# A nanobody against an IS110-like transposase domain

The nanobody covers a patch made of a helix, a neighbouring strand and the loop leading into that strand. This surface belongs to a bacterial protein annotated as containing an IS110-like transposase N-terminal domain.

Target sequence: MNYKQNEKINQVKESTLVVGIDIGSTTQHARAFDWRGIELGKVFPFSNSREGFESFKAWMQHLQDKYKKLDAIVGIEPTGHYWFDLGAYLEDEGILLVMVNPYAVKQTGQ

Starting nanobody: QVQLQESGGGLVQPGGSLRLSCAASGTSSDLEAMGWYRQAPGKERELVASIFEDDTINYAESVEGRFTISRDNVKNTLYLQMNSLKPEDTAMYYCRDLLKDSWGQGTQVTVSS

In silico complex, binder last:
């Protein structure tokens, strides 16, 4: 899985749904944002399983319809390896995945 | 907390119909994001249908066209209308509040001749 993180981040538009996922060992928590970083909707929990990934896709499509978002970018902090199955699912679905470096984010937030 | 209670399961012949109900109660139940799941013997639990606050609905391919999810916000109840039932629909069916990650106890659906 090779993502060109910097080029993908530059493609966020007003019509882009930005989704951040906090990866856990059993439960993932997704949050959605608009291009300004304003949170849309509520935190969505889903399991690291086919049933969980299906519910996450349904939730994401719902937000895209509600907020008129034409595409989506999913960002994760790559801690451990629990995201591998989710990453494969997103690739098969054609959903763009971007890895966020927690160390780089902390330094830029100064 | 939200509490979910399924009902409406039973034994039905192939081609028959059943309507499942899921009554929601508790201090914060509002049916904003709800799903029906099922688990057949020896298989993983799978999402069958979901419904969101704006009436966005999703169905598993295996039930599309045969099952209909709906809700009644006055009665605080989620429904699953199951038509043209097949033996492979035999499973324990669960109601779930997707946002609060709450599950009901399940109702058994058995389709056999």
């Amino acid at each position: 899985m090779n993502y060109k993180q910097n080029e993908k981040i530059n493609q966020v538009k007003e019509s882009t749904l930005v989704v951040g996922i906090d990866i856990g060992s059993t439960t993932q928590h997704a949050r959605a944002f608009d291009w300004r970083g304003i949170e849309l909707g509520k935190v969505f929990p889903f399991s690291n399983s086919r049933e969980g990934f299906e519910s996450f896709k349904a939730w994401m499509q719902h937000l895209q319809d509600k907020y008129k978002k034409l595409d989506a970018i999913v960002g994760i902090e790559p801690t451990g390896h629990y995201w591998f199955d989710l990453g494969a699912y997103l690739e098969d679905e054609g959903i763009l995945l971007v890895m966020v470096n927690p160390y780089a984010v902390k330094q830029t937030g100064q | 907390q939200v509490q979910l209670q399924e009902s409406g399961g039973g034994l039905v012949q192939p081609g028959g119909s059943l309507r499942l109900s899921c009554a929601a109660s508790g201090t914060s139940s509002d049916l904003e994001a709800m799903g029906w799941y099922r688990q057949a013997p020896g298989k993983e639990r799978e999402l069958v249908a979901s419904i969101f606050e704006d009436d966005t609905i999703n169905y598993a391919e295996s039930v599309e066209g045969r099952f209909t999810i709906s809700r009644d916000n006055v009665k605080n109840t989620l429904y699953l209308q199951m038509n043209s039932l097949k033996p492979e629909d035999t499973a324990m069916y669960y109601c779930r509040d997707l946002l609060k990650d709450s599950w009901g106890q399940g109702t058994q659906v058995t389709v056999s001749s």

Numbering runs sequentially along each chain, with no antibody scheme. On the target, the helix presents R50, E51, E54, S55, A58, W59, H62 and K66, the strand F44 to F46, and the loop K42 and V43. All structures and binding effects here come from computation, not experiment. Each design makes one replacement in the template, meaning the best design so far, and is compared with it.

## CDR2 and the target helix

Q: Binder E53 hydrogen-bonds to target H62 and forms a salt bridge with K66. What does E53→Y do?

A: The design is inferior by the score, so E53 stays. The tyrosine variant cannot be placed on the target with confidence. Tyrosine has no negative charge to offer K66, which probably contributes.

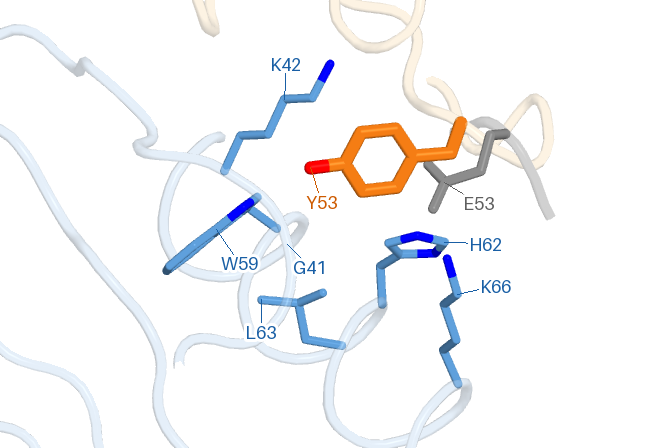
E53→Y near target K42, W59, H62 and K66, with the old side chain gray, the new one orange and target residues blue. Each close-up shows one of several predicted models, with close polar atoms joined by dashes; only those that persist from model to model count as bonds in the text.

Q: Binder T56 rests against target H62. How does T56→S fare?

A: It is superior by the score and becomes the template. S56 hydrogen-bonds to H62, and framework Y37 gains a hydrogen bond to the backbone of target E51. Dropping the methyl group may let the hydroxyl approach the histidine more easily, though the gain could also come from the shift elsewhere.

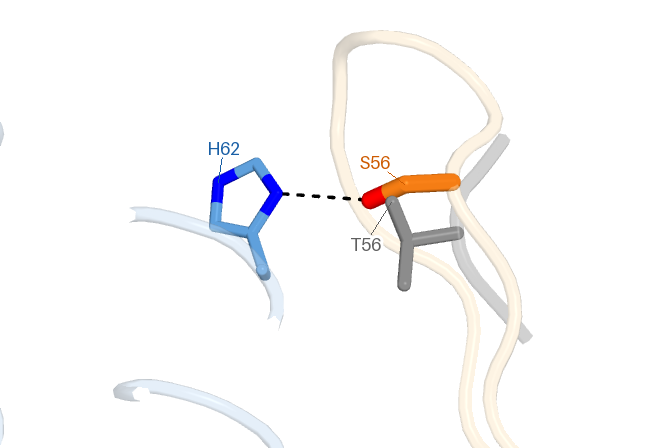
T56→S beside target H62.

Q: Binder F52 lies against target A58, W59 and H62. What follows from F52→E?

A: By the score, the result is far inferior, and F52 is kept. No reliable binding pose emerges. A methyl group and two rings make a natural seat for phenylalanine, whereas a carboxylate would probably give up water there for little in return.

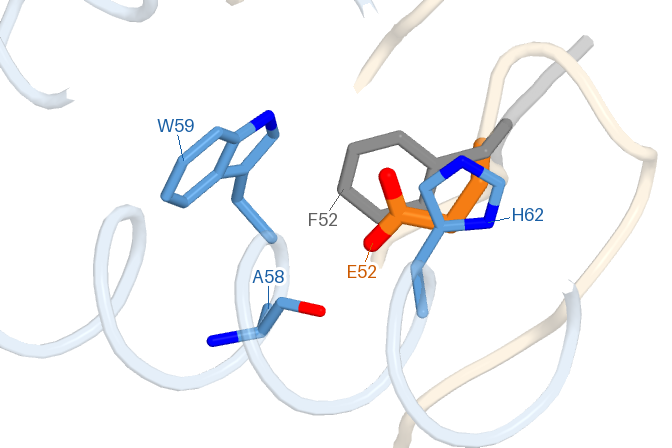
F52→E laid onto the template's pose, with target A58, W59 and H62.

Q: Binder S50 only grazes target A58. What happens with S50→W?

A: This design is far inferior by the score and is set aside. Its position on the target is uncertain. The likely cause is crowding, since a residue that makes little contact need not have room beside it for an indole ring.

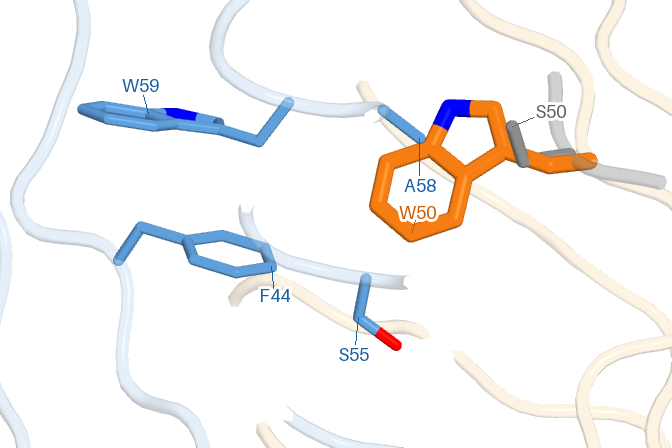
S50→W with target F44, S55, A58 and W59.

Q: Binder N58 sits against target A58 and hydrogen-bonds to its backbone. How does N58→Y compare?

A: The score rates it superior, and Y58 joins S56 in the template. Tyrosine keeps the contact with A58 without the hydrogen bond. Elsewhere, binder Y37 trades its bond to the E51 backbone for one to target S55, and binder R96 also bonds to S55. The ring may cover the alanine well, but the rearrangement could matter as much.

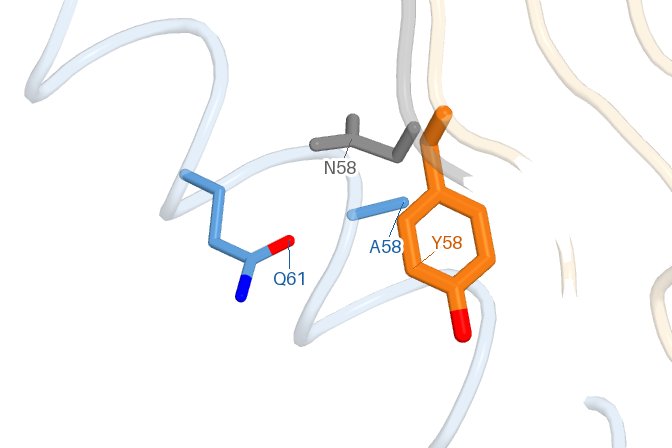
N58→Y near target A58 and Q61.

Q: What comes of F52→T, at the binder position that contacts target A58, W59 and H62?

A: The design is far inferior by the score, leaving the template unchanged. The model finds no dependable way to dock it. Threonine is uncharged, so charge cannot be the whole problem at this position; it is probably too short to cover what the ring covers.

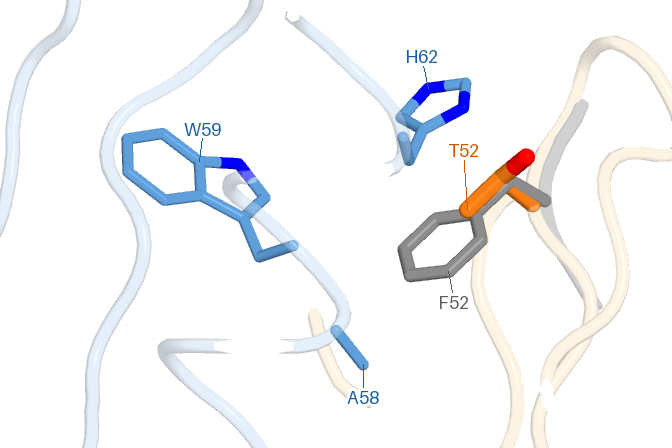
F52→T superimposed on the template's pose, with target A58, W59 and H62.

Q: And F52→K, which offers a long side chain to the same three target residues?

A: This too is far inferior by the score, and F52 remains. Again the pose is unresolved. With acidic, small polar and basic replacements all losing heavily, the site appears to need a broad nonpolar face.

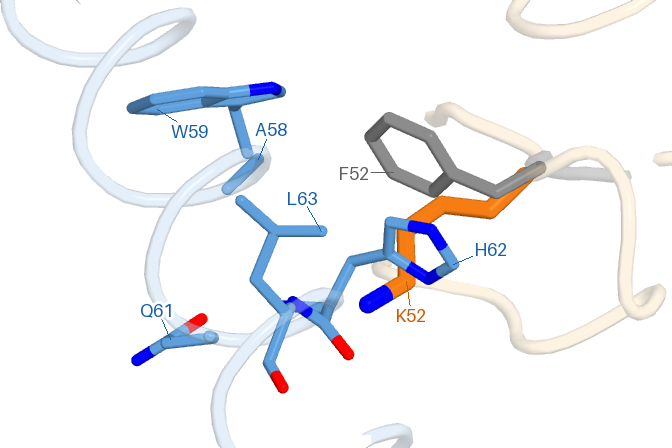
F52→K laid onto the template's pose, with target A58, W59, Q61, H62 and L63.

Q: E53→N puts an amide in place of the binder carboxylate that engages target H62 and K66. What is the effect?

A: The score puts it far below the template, which keeps E53. N53 only brushes K66, and the bond to H62 is gone. Asparagine is shorter and neutral, so it probably lacks both the reach and the charge to serve these two partners.

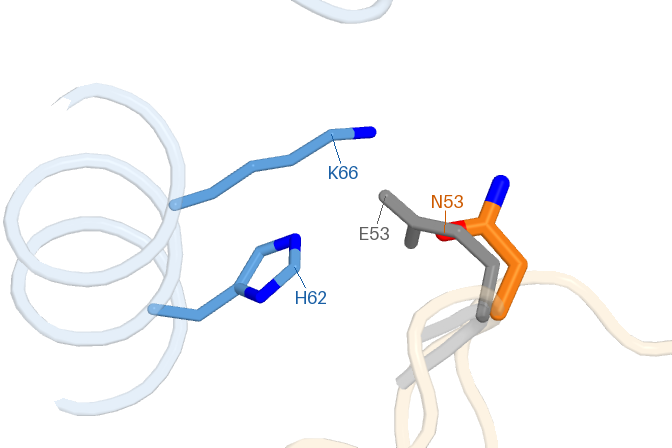
E53→N with target H62 and K66.

## CDR3 and the target strand

Q: Binder L98 leans on target F44. Where does L98→E leave the design?

A: It comes out superior by the score, and the template now carries T56→S/N58→Y/L98→E. E98 still lies against F44, presumably through its methylene groups, while binder Y37 and R96 lose their hydrogen bonds to target S55. These contacts do not explain the gain.

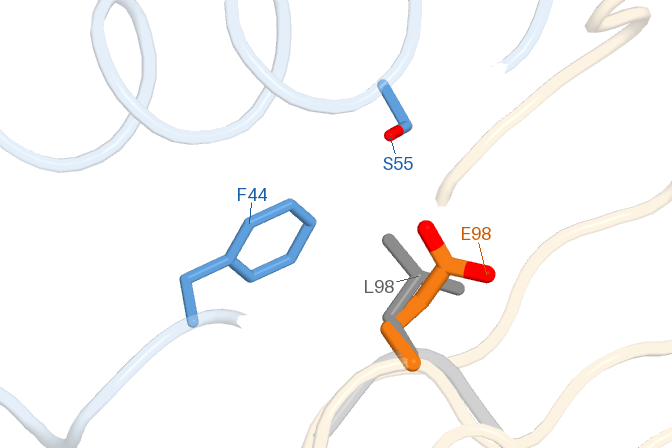
L98→E near target F44 and S55.

Q: Binder R96 hydrogen-bonds to the backbone of target P45. What does R96→K change?

A: The two designs are about level by the score, and R96 is retained. K96 makes no lasting contact with the target, and binder L99 loses touch with target K42. Neither contact seems essential, at least while position 96 holds a flexible, positively charged side chain.

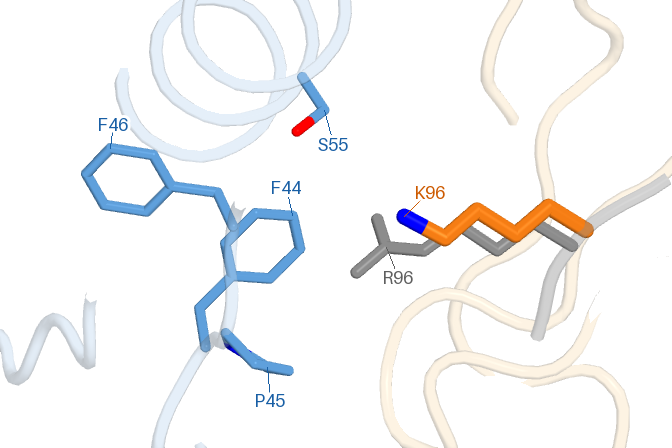
R96→K with target F44, P45, F46 and S55.

## Around target H62 and K42

Q: Binder S56 hydrogen-bonds to target H62. What happens when S56→T restores the starting residue?

A: The score hardly distinguishes them, so S56 stays. In this template threonine makes the same hydrogen bond. Its methyl group is therefore no fixed obstacle, and serine's earlier advantage seems to depend on the rest of the design.

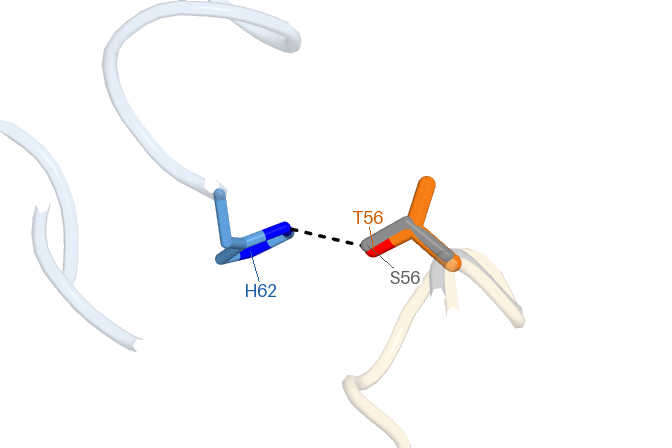
S56→T beside target H62.

Q: In CDR1, binder E32 lies along target K42 and forms a salt bridge with it. How does E32→D do?

A: It is comparable by the score, and the template keeps E32. Aspartate preserves the salt bridge but loses the packing. The flexible lysine can probably meet either acid, which suggests that side-chain length matters little here.

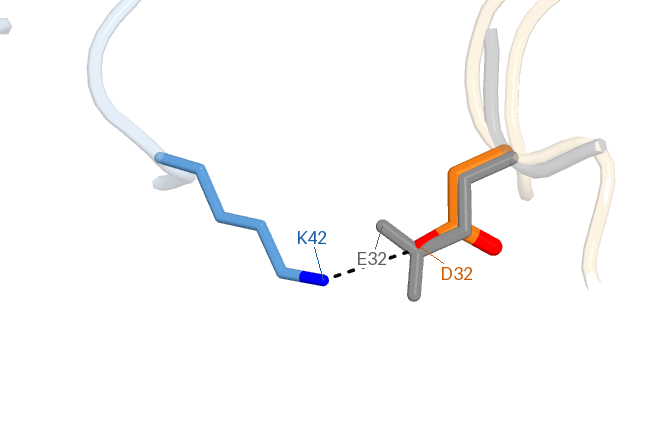
E32→D beside target K42.

## CDR3 and CDR2 across the strand and helix

Q: What does R96→Y do at the binder position that bonds to the backbone of target P45?

A: The design is far inferior by the score and is dropped. It has no trustworthy pose. Lysine also gives up the P45 bond and is tolerated, so the likelier causes are the rigid bulk of the ring or the loss of positive charge.

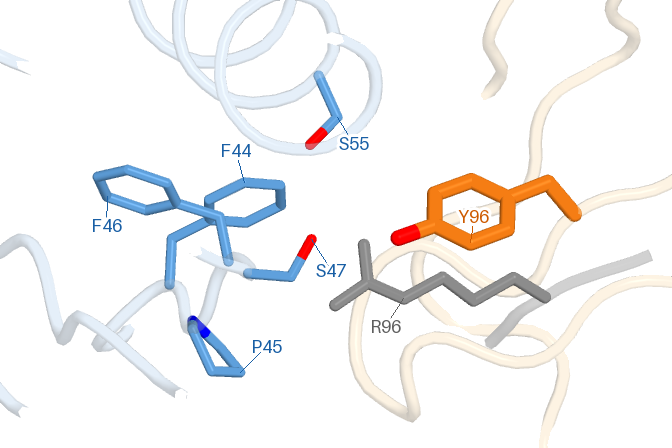
R96→Y with target F44, P45, F46, S47 and S55.

Q: Binder Y58 contacts target A58. What is the result of Y58→R?

A: By the score it is roughly a tie, and Y58 stays. Arginine lies against target A58 and Q61, hydrogen-bonds to the Q61 backbone and forms a salt bridge with D65. Such polar contacts may only just repay the cost of displacing water and immobilizing a long side chain.

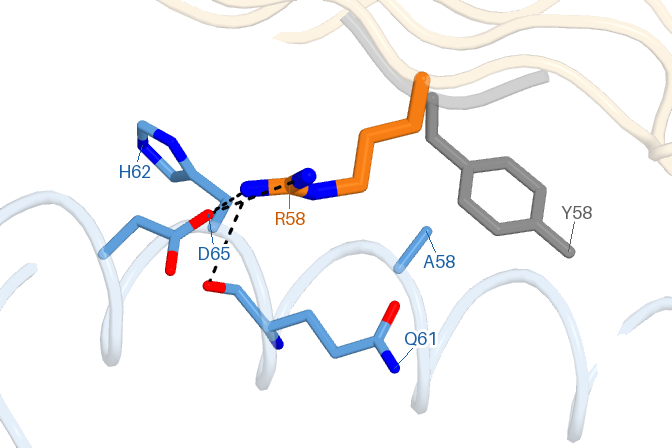
Y58→R with target A58, Q61, H62 and D65.

Q: Binder L99 touches target K42. How does L99→F turn out?

A: The score is essentially unchanged, so L99 is kept. F99 spreads over target K42, V43, F44 and W59. In the framework, Y37 comes against target S55 and E44 against target R50. There is evidently room for a ring, but the contacts do not show why the wider footprint brings no predicted gain in binding.

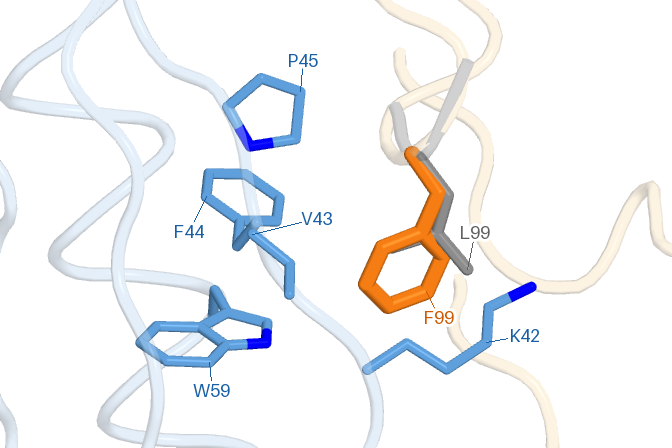
L99→F with target K42, V43, F44, P45 and W59.

Q: E53→R reverses the charge of the binder residue paired with target H62 and K66. How does it fare?

A: It is far inferior by the score, and E53 stays in place. R53 holds no stable contact with the target, and binder D101 comes away from target P45. Repulsion from K66 may contribute, but neutral tyrosine and asparagine also lose, so the missing carboxylate is the likely common cause.

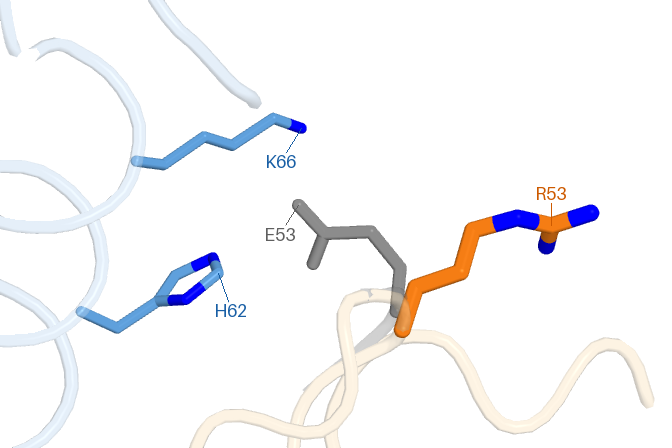
E53→R with target H62 and K66.

Q: Y58→N returns the starting residue to the binder position facing target A58. What follows?

A: The design is on a par with the template by the score, and Y58 is retained. N58 still contacts A58, and binder Y37 gains a contact with target S55. Tyrosine's earlier advantage does not recur in this background, which suggests that the position has no fixed need for a ring.

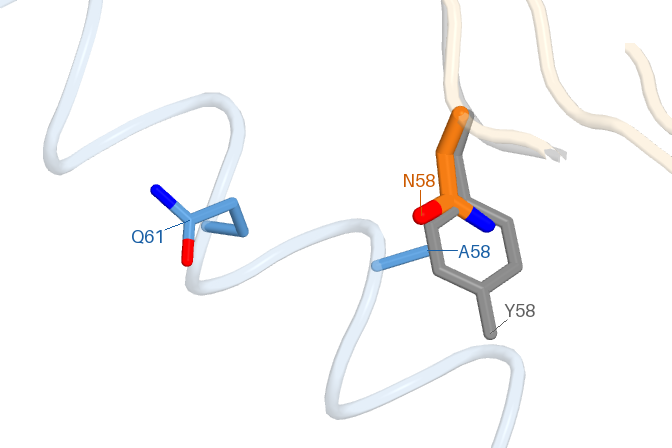
Y58→N near target A58 and Q61.

## The whole interface

The best design carries T56→S/N58→Y/L98→E. It is far superior to the start by the score, and its interface is predicted with confidence.

Final nanobody: QVQLQESGGGLVQPGGSLRLSCAASGTSSDLEAMGWYRQAPGKERELVASIFEDDSIYYAESVEGRFTISRDNVKNTLYLQMNSLKPEDTAMYYCRDELKDSWGQGTQVTVSS

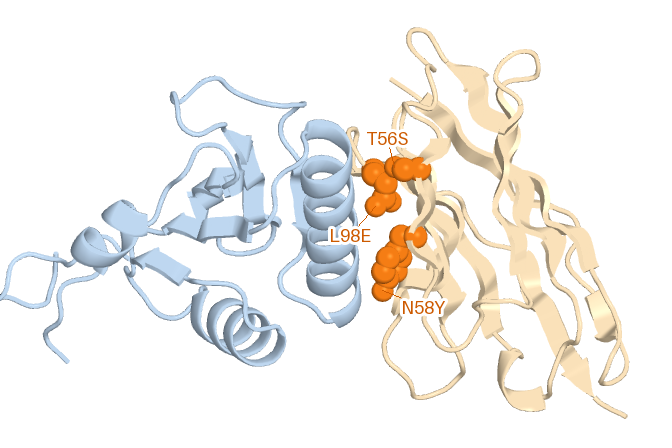
The final complex, with the target pale blue, the binder pale orange and the side chains that differ from the start as orange spheres.

The predictions favor two CDR2 residues above all: phenylalanine at binder position 52, covering target A58, W59 and H62, and glutamate at 53, reaching H62 and K66. Around them they accept serine or threonine at 56, either acid at 32 opposite target K42, and arginine or lysine at 96. Glutamate is preferred to leucine at 98, against target F44. Position 58 takes tyrosine, arginine or asparagine, and 99 takes leucine or phenylalanine, with no reward for extra contacts.

The framework also lines the modelled interface, although these contacts are untested by replacement. Binder Y37, R45 and W103 lie against target E51, with R45 forming a salt bridge, while binder E46 pairs with target R50 and L47 meets target E54.

What the predictions disfavor is a charged or small polar residue at binder position 52, loss of the acid at 53, tryptophan in place of the small serine at 50, and tyrosine in place of the flexible basic residue at 96.